# Fitting a minibinder to a DUF5069 domain-containing protein

The surface this binder covered had a nonpolar middle of phenylalanine, methionine and valine, with acidic residues along one edge and loops rich in lysine and arginine along another. It belonged to a DUF5069 domain-containing protein from Verrucomicrobiota.

Target sequence, possibly one domain of the protein: MIPLISSGTAGPLGVLHLPRLWLKTLLSAVDQLPPGYKDIRVGFDFMVLEGLKIDPDAARSFIVNERPSYLGFEAWIKAQPGVDLTPANIAEVNAVVTTREKSDRARAEILATIGLPDDGTIKDSILLNALDDWHAVHAELTS

Starting 65-residue minibinder: QEPSEDETEEEREIRERAEELWRRIALRWYNREIERNGKTPEELFGREFDSEDDLYEFLDEYYND

Predicted complex (target, then binder):
Amino acid sequence: MIPLISSGTAGPLGVLHLPRLWLKTLLSAVDQLPPGYKDIRVGFDFMVLEGLKIDPDAARSFIVNERPSYLGFEAWIKAQPGVDLTPANIAEVNAVVTTREKSDRARAEILATIGLPDDGTIKDSILLNALDDWHAVHAELTS
Amino acid sequence: QEPSEDETEEEREIRERAEELWRRIALRWYNREIERNGKTPEELFGREFDSEDDLYEFLDEYYND
Repeated sequence: MIPLISSGTAGPLGVLHLPRLWLKTLLSAVDQLPPGYKDIRVGFDFMVLEGLKIDPDAARSFIVNERPSYLGFEAWIKAQPGVDLTPANIAEVNAVVTTREKSDRARAEILATIGLPDDGTIKDSILLNALDDWHAVHAELTS
Repeated sequence: QEPSEDETEEEREIRERAEELWRRIALRWYNREIERNGKTPEELFGREFDSEDDLYEFLDEYYND
């Protein structure tokens, strides 16, 4: 199943990417995450959790073992000792997500796959990941 | 990473703080991967790193995979 939640989406907690992180990890737990998608190991998944001062291994284990709803996952986050959910920290974590650009290599691969020129107009990770997801969904539904 | 020509001063400050946070977290991920796997950087990533800046440049590419 293609994880069709943008990294630019936040739940009630106001943390960008957190819904996508939850969905990818839950899909992995039920053996439905497609090849080429990563669960909590690197990238925005690790960045967001570490930015909130949550152990990424603990978050992964919780989702794998308990298979929570998204709101159940947010409740677990709020209950973690040492978690930093201050508005200032959430704003800093969200700024990492909104300002991150793909490397030249990763951008070129995505743009080539979706059939767009690499002319410098699309560099942000949020949009490039969304375009890659939409391309994959279209291919799945029309194959 | 160079700023765009159209970037305001406020946007630059936000991006620079975000870059600082990213670097701190990326280094934490790197150290955790070394410890978790019980391997050298050469064994995990195919190279050693001469400085923190060398490491951050590599991790920037790695995070984008």

Every structure and binding effect described here was computed, not measured. The binder met the target mainly through helix 1, helix 3 and its C-terminal tail. Each step mutated the running best, initially the starting design, and only improvements were carried forward.

## Helix 1 and the C-terminal end

Step 1 changed alanine 18 to glutamate, glutamate 61 to aspartate and tyrosine 63 to tryptophan, giving a far weaker predicted binder than the running best. Binder Ala18 had rested against target Ala95 and Val96. On helix 3, Glu61 had hydrogen-bonded to target Ser103, and Tyr63 had covered target Val42, Gly43 and Met47. The variant could not be placed reliably, so crowding by the larger side chains was only a possible cause.

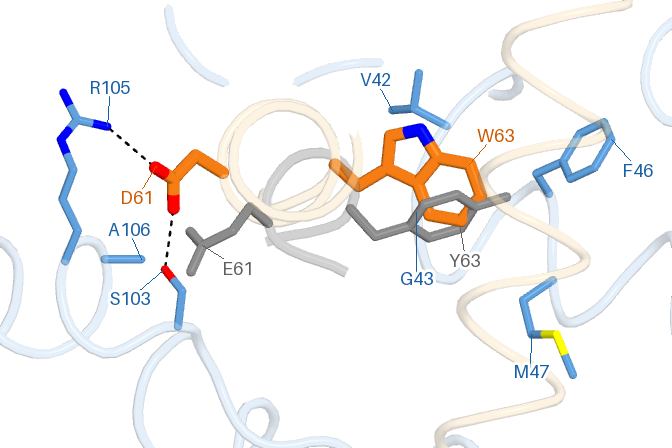
Tyrosine 63 to tryptophan and glutamate 61 to aspartate near target Val42, Met47 and Ser103, with old side chains gray, new ones orange and target residues blue. Throughout, dashed lines are the polar contacts of just the one model drawn; the text follows the consensus of the predictions, so the two can differ.

Step 2 combined isoleucine 14 to valine, glutamate 42 to lysine, glutamate 57 to aspartate and aspartate 65 to glutamate. Predicted binding was about unchanged. Binder position 14 only grazed the target, while 42 and 57, on helices 2 and 3, made no lasting contact. The tail residue traded its links to target Lys38 and Arg105 for a backbone hydrogen bond with target Phe44, suggesting that the tail could settle in more than one way.

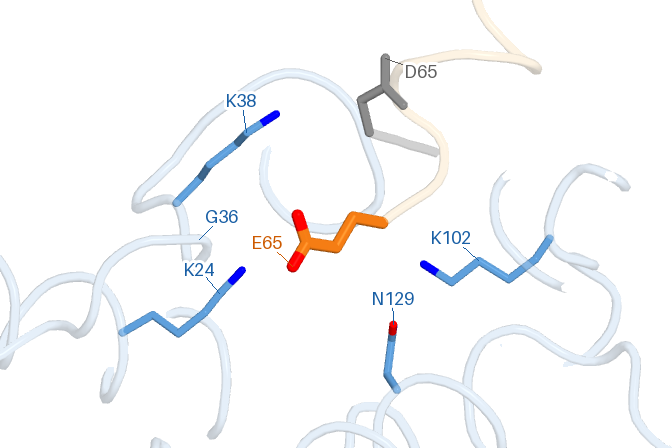
Aspartate 65 to glutamate near target Lys38, Lys102 and Asn129, with the old binder laid onto the new pose.

Step 3 changed tryptophan 29 to arginine, and the modelled grip loosened. This helix 1 tryptophan had lain against target Val42 and Phe46 and hydrogen-bonded to the backbone of target Arg41. Arginine kept only the Phe46 contact. The indole probably suited this spot because it offered a broad nonpolar face and a hydrogen-bond donor in one rigid group.

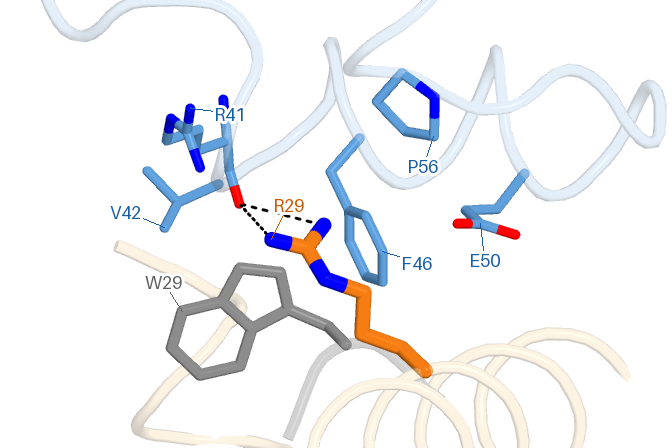
Tryptophan 29 to arginine beside target Arg41, Val42 and Phe46.

Step 4 changed alanine 26 to methionine, leucine 27 to tyrosine and asparagine 64 to aspartate. The variant was predicted to bind much like the running best. Binder Met26 reached target Phe46, binder Tyr27 found no partner, and Asp64 added contacts with target Lys38 and Ala106. Meanwhile helix 3 lost contacts with target Val42, Gly43 and Ser103, which may have cancelled the gains.

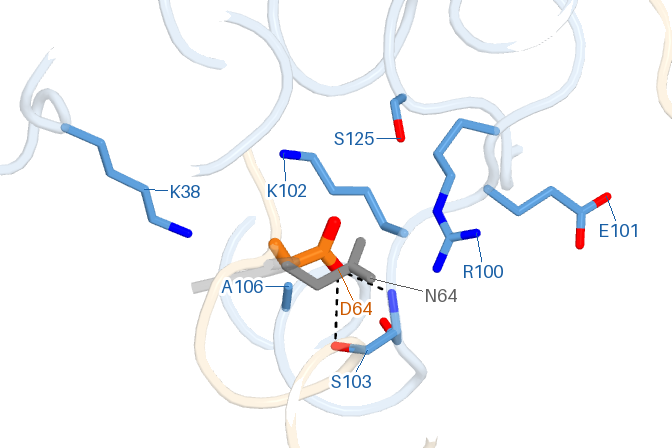
Asparagine 64 to aspartate among target Lys38, Lys102, Ser103 and Ala106.

## The charged edges

Step 5 brought alanine 18 to phenylalanine, arginine 28 to glutamate, arginine 36 to glutamine and aspartate 65 to glutamate. Computed binding was greatly weakened, and no dependable pose emerged. The two helix 1 arginines had formed salt bridges with target Glu50 and Asp57, respectively. An acid facing Glu50, a lost charge near Asp57 and a bulky ring in the place of binder Ala18 were all plausible causes, but they could not be separated.

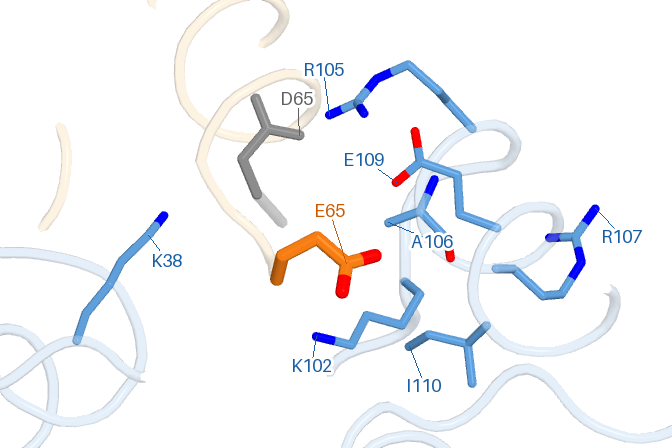
Aspartate 65 to glutamate near target Lys38 and Arg105, with the variant laid onto the earlier pose.

Step 6 changed arginine 32 to lysine, arginine 36 to tyrosine and asparagine 64 to serine, and the predicted grip loosened sharply. Binder Arg32 had leaned on target Phe46 while pairing with target Glu50 and Asp55, and binder Asn64 had touched target Lys102 and Ser103. The new pose was too uncertain to read. Since tyrosine could not replace the salt bridge to target Asp57, poorer charge matching may have contributed.

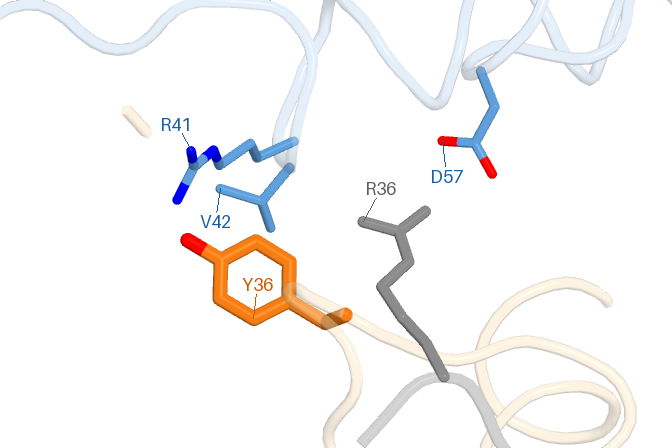
Arginine 36 to tyrosine near target Arg41, Val42 and Asp57, with the variant laid onto the earlier pose.

Step 7, arginine 28 to lysine, gave a stronger predicted binder and became the running best. Both side chains lay against target Glu50 and formed a salt bridge with it. Lysine has a more compact charged group, but the contacts did not explain the gain.

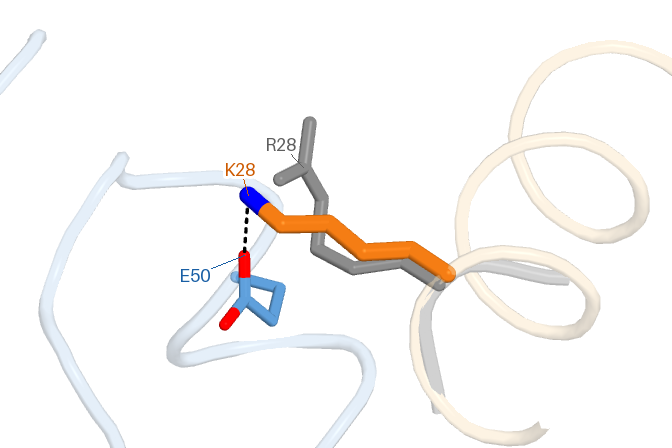
Arginine 28 to lysine opposite target Glu50.

Step 8 tried asparagine 64 to aspartate alone, and computed binding stayed about level. In the running best, this tail asparagine touched target Lys102 and hydrogen-bonded to the backbone of target Glu101. Aspartate replaced those contacts with a salt bridge to Lys102, apparently an even trade.

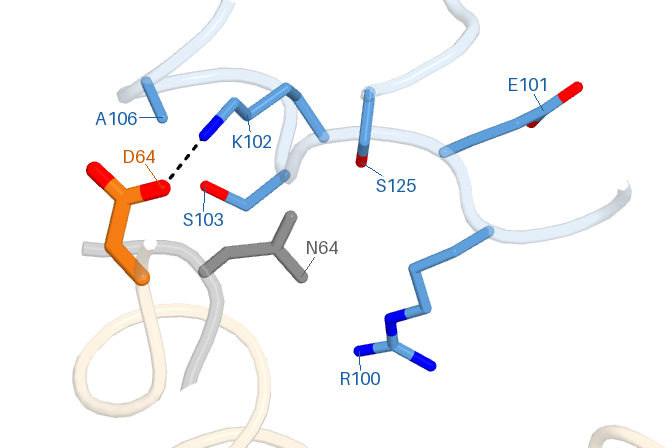
Asparagine 64 to aspartate near target Glu101, Lys102 and Ser103.

## The patch around target Met47 and its rim

Step 9 combined glutamine 1 to arginine, serine 4 to lysine and tyrosine 63 to phenylalanine. The modelled grip tightened, and all three were carried forward. In the binder's N-terminal loop, Arg1 stayed free and Lys4 only brushed target Glu101. Binder Phe63 gave up tyrosine's hydrogen bonds to target Gly43 and Met47 but still covered both residues, and its backbone bonded to target Lys38. Binder Asp65 also settled against target Gly43 and Phe44. Removing the hydroxyl may have let the tail seat better, although that mutation was not tested alone.

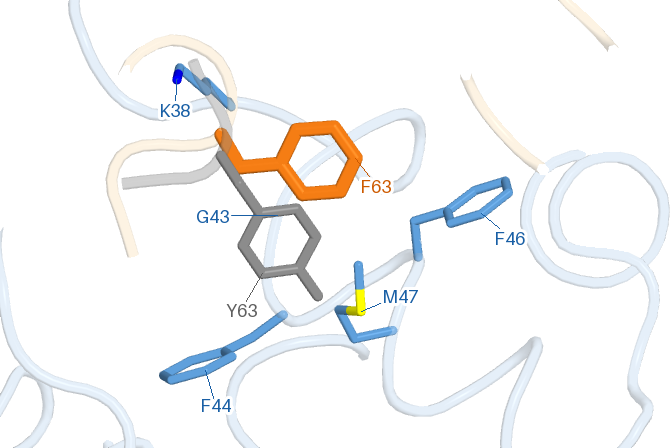
Tyrosine 63 to phenylalanine near target Lys38, Gly43, Phe44 and Met47.

Step 10 changed leucine 21 to arginine, tryptophan 22 to arginine, isoleucine 25 to aspartate and aspartate 65 to tyrosine. This variant was predicted to bind more strongly and became the running best.

Binder Arg21 kept leucine's contact with target Val96, adding a hydrogen bond to target Asn89 and a salt bridge with target Glu92. Binder Arg22 covered target Met47, Val96 and Arg100 as tryptophan had, and hydrogen-bonded to target Thr99 and the Val96 backbone. Arginine can do both jobs because it has a nonpolar stem and a polar tip. At the tail, Tyr65 extended the packing to target Met47 and Arg100.

There were apparent costs: binder Arg22 sat near the like charge of target Arg100, binder Glu19 lost its salt bridge to that residue, and Asp25 lacked isoleucine's contact with target Glu50. The gain could be assigned only to the four mutations together.

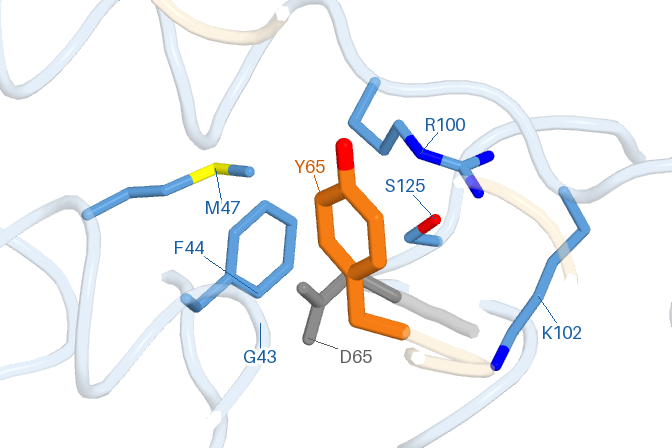
Aspartate 65 to tyrosine among target Gly43, Phe44, Met47 and Arg100.

Step 11 brought arginine 1 to leucine, arginine 22 to tyrosine and arginine 36 to asparagine. Predicted binding fell steeply. Binder position 1 remained out of contact. Tyr22 still touched target Met47 and Arg100 but lacked the hydrogen bonds to target Val96 and Thr99, while Asn36 let go of target Asp57. Losing polar anchors at two separate points on helix 1 was the likely problem.

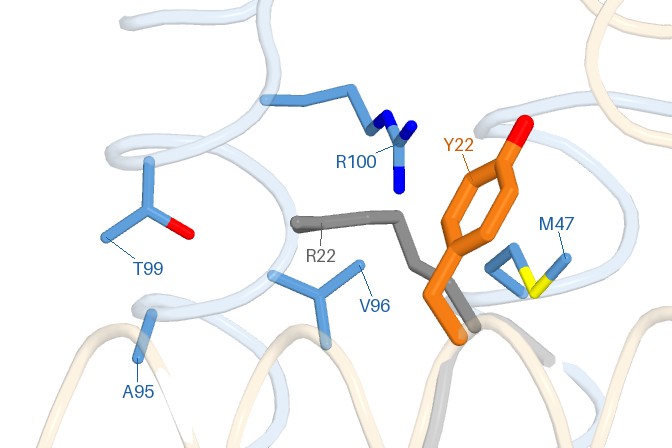
Arginine 22 to tyrosine near target Met47, Val96, Thr99 and Arg100.

Step 12 changed arginine 15 to serine, and the computed grip neither tightened nor loosened appreciably. The shorter helix 1 side chain hardly reached target Thr99, and binder Arg21 lost its salt bridge with target Glu92. Neither contact seemed essential here.

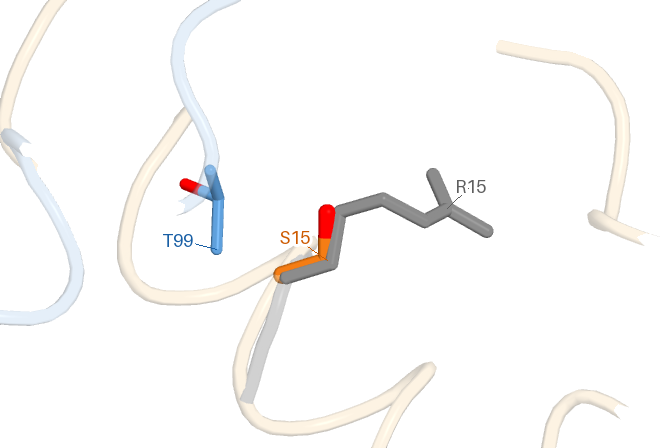
Arginine 15 to serine beside target Thr99.

Step 13 combined alanine 18 to isoleucine, arginine 36 to lysine, glutamate 61 to arginine and tyrosine 65 to serine, producing a much weaker predicted binder. Binder Lys36 preserved the bridge to target Asp57. Arg61 lost glutamate's bonds to target Ser103 and Arg105, and Ser65 retained none of tyrosine's packing. Binder Ile18 added a contact with target Glu92, but its bulk may have shifted helix 1, since binder Trp29 lost its hydrogen bond to target Arg41.

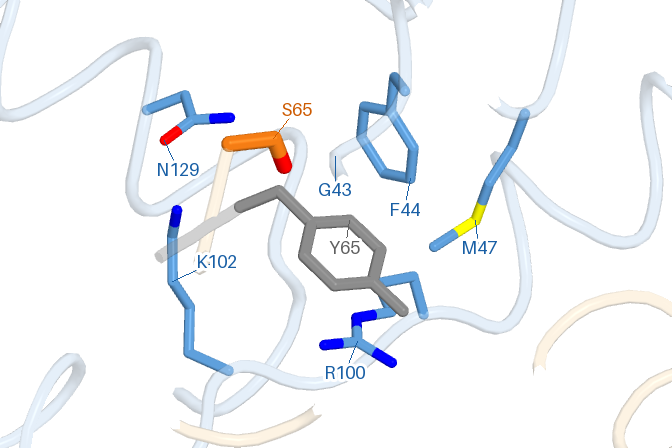
Tyrosine 65 to serine near target Gly43, Phe44, Met47 and Arg100.

## Helix 3 and the neighbouring face of helix 1

Step 14 changed alanine 26 to arginine, glutamate 61 to tyrosine and phenylalanine 63 to isoleucine. Modelled binding was greatly weakened. Binder Arg26 put a positive charge near target Arg100. Tyr61 touched target Arg105, Ala106 and Glu109 but could not form glutamate's salt bridge. Binder Ile63 no longer reached target Met47, and Tyr65 came away from target Gly43, Phe44 and Met47. Repulsion and lost packing probably outweighed the new contacts.

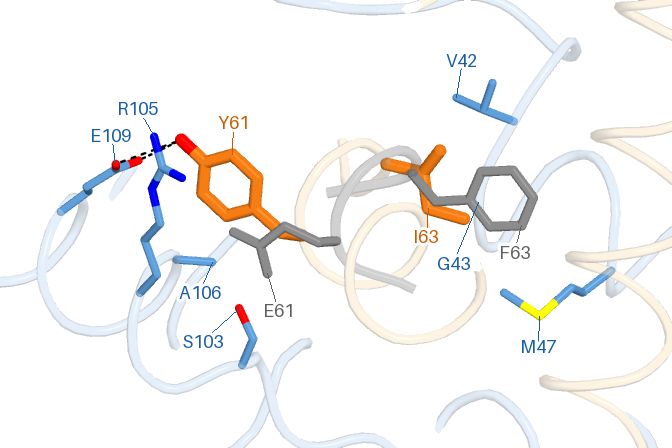
Glutamate 61 to tyrosine and phenylalanine 63 to isoleucine near target Val42, Met47, Arg105 and Glu109.

Step 15 changed glutamate 61 to aspartate, and the predicted grip stayed much the same. The shorter acid kept both the hydrogen bond to target Ser103 and the salt bridge with target Arg105. The carboxylate seemed to matter more than its reach, which also made this mutation an unlikely cause of the drop in step 1.

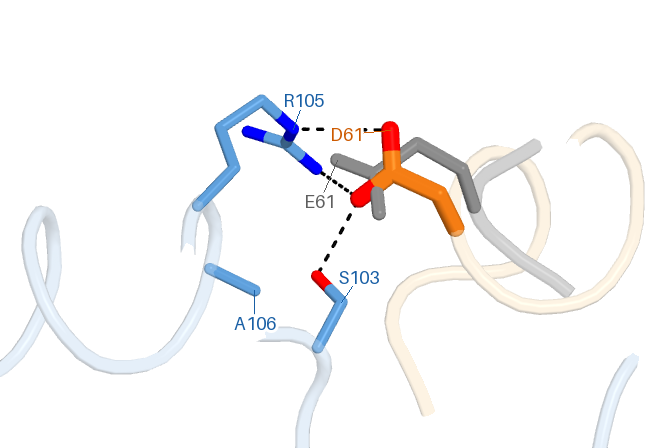
Glutamate 61 to aspartate beside target Ser103, Arg105 and Ala106.

Step 16, arginine 36 to lysine, gave a variant expected to bind about as well as the running best. Either residue paired with target Asp57, so a positive charge appeared sufficient. The loss in step 13 therefore probably came from its other mutations.

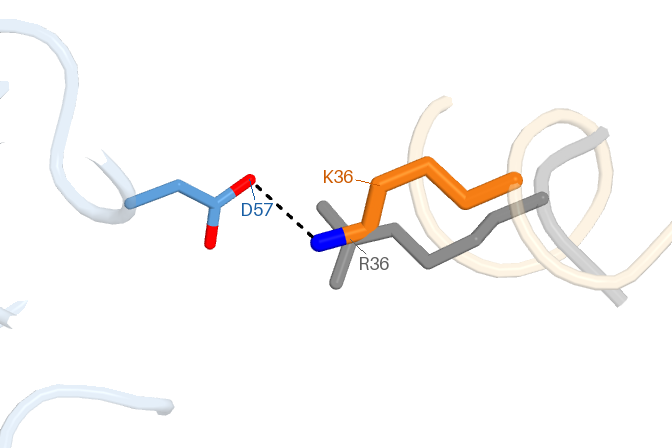
Arginine 36 to lysine opposite target Asp57.

Step 17 brought arginine 15 to tryptophan, arginine 17 to alanine and phenylalanine 63 to valine. Computed binding weakened. Binder Trp15 gained a hydrogen bond to the backbone of target Thr99, but Ala17 gave up a salt bridge with target Glu92. Binder Val63 only skimmed target Val42 and Gly43 and missed Met47, while the tail lost its backbone bonds to target Arg100 and Ser125. Like isoleucine, valine seemed too short to replace the ring.

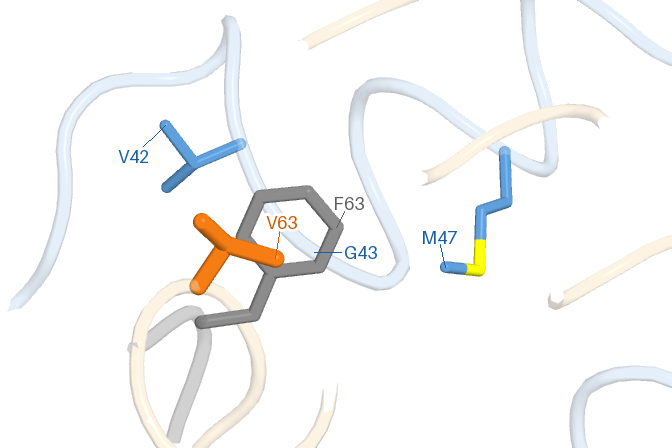
Phenylalanine 63 to valine near target Val42, Gly43 and Met47.

Step 18 changed arginine 22 to asparagine, and the modelled grip loosened. Asparagine made only glancing contact with target Met47, Val96 and Arg100 and kept neither hydrogen bond. Binder Asp25 and Arg32 also came off target Phe46, as they had in step 11. This suggested that binder position 22 needed length as well as polarity.

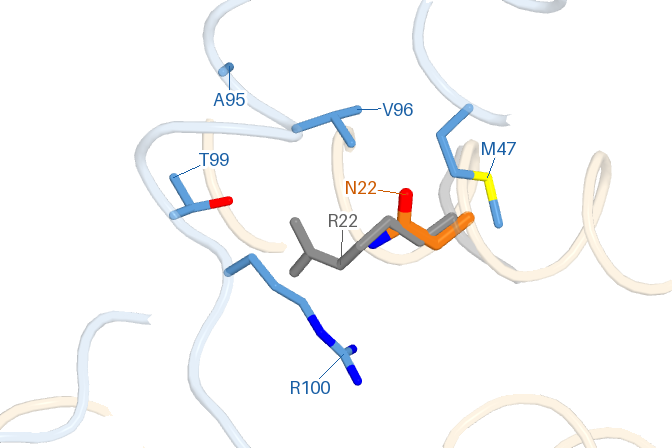
Arginine 22 to asparagine near target Met47, Val96, Thr99 and Arg100.

## The whole interface

The best design overall came from step 10 and had a confidently modelled interface, with far better predicted binding than the start. It carried Lys28 from step 7, Arg1, Lys4 and Phe63 from step 9, and Arg21, Arg22, Asp25 and Tyr65 from step 10.

Final sequence: REPKEDETEEEREIRERAEERRRRDALKWYNREIERNGKTPEELFGREFDSEDDLYEFLDEYFNY

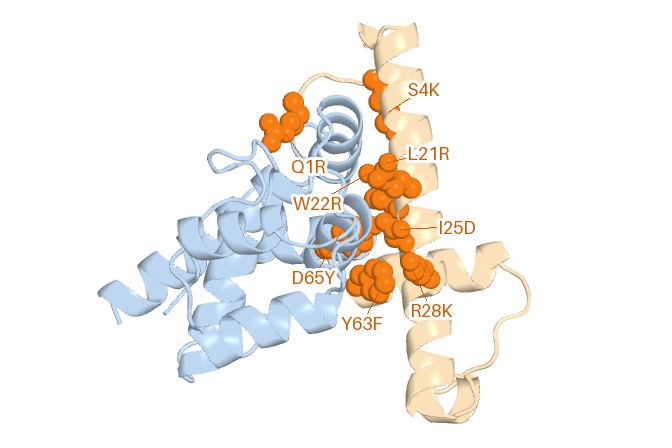
The final complex, with the target pale blue, the binder pale orange and side chains that differ from the start as orange spheres.

Over the target's nonpolar middle, the predictions favored aromatic binder residues: Trp29, Phe63 and Tyr65. Only Trp29 was tested by a single mutation. Beside them, binder Arg22 supplied both packing and hydrogen bonds, and Arg21 did likewise, although its share of the gain was never isolated.

Along the target's acidic edge, they favored positive binder residues: lysine at 28, the original arginine at 32, and either at 36. Facing target Ser103 and Arg105, either acid served at binder position 61. Binder positions 15 and 64 tolerated the single mutations tried.

On the binder, the predictions argued directly against arginine at 29 and asparagine at 22. With the weaker evidence of combined mutations, they also argued against enlarging Ala18, removing the positive charge at 28 or 36, placing arginine at 26 or 61, shrinking Tyr65 to serine, and putting tryptophan, isoleucine or valine at 63.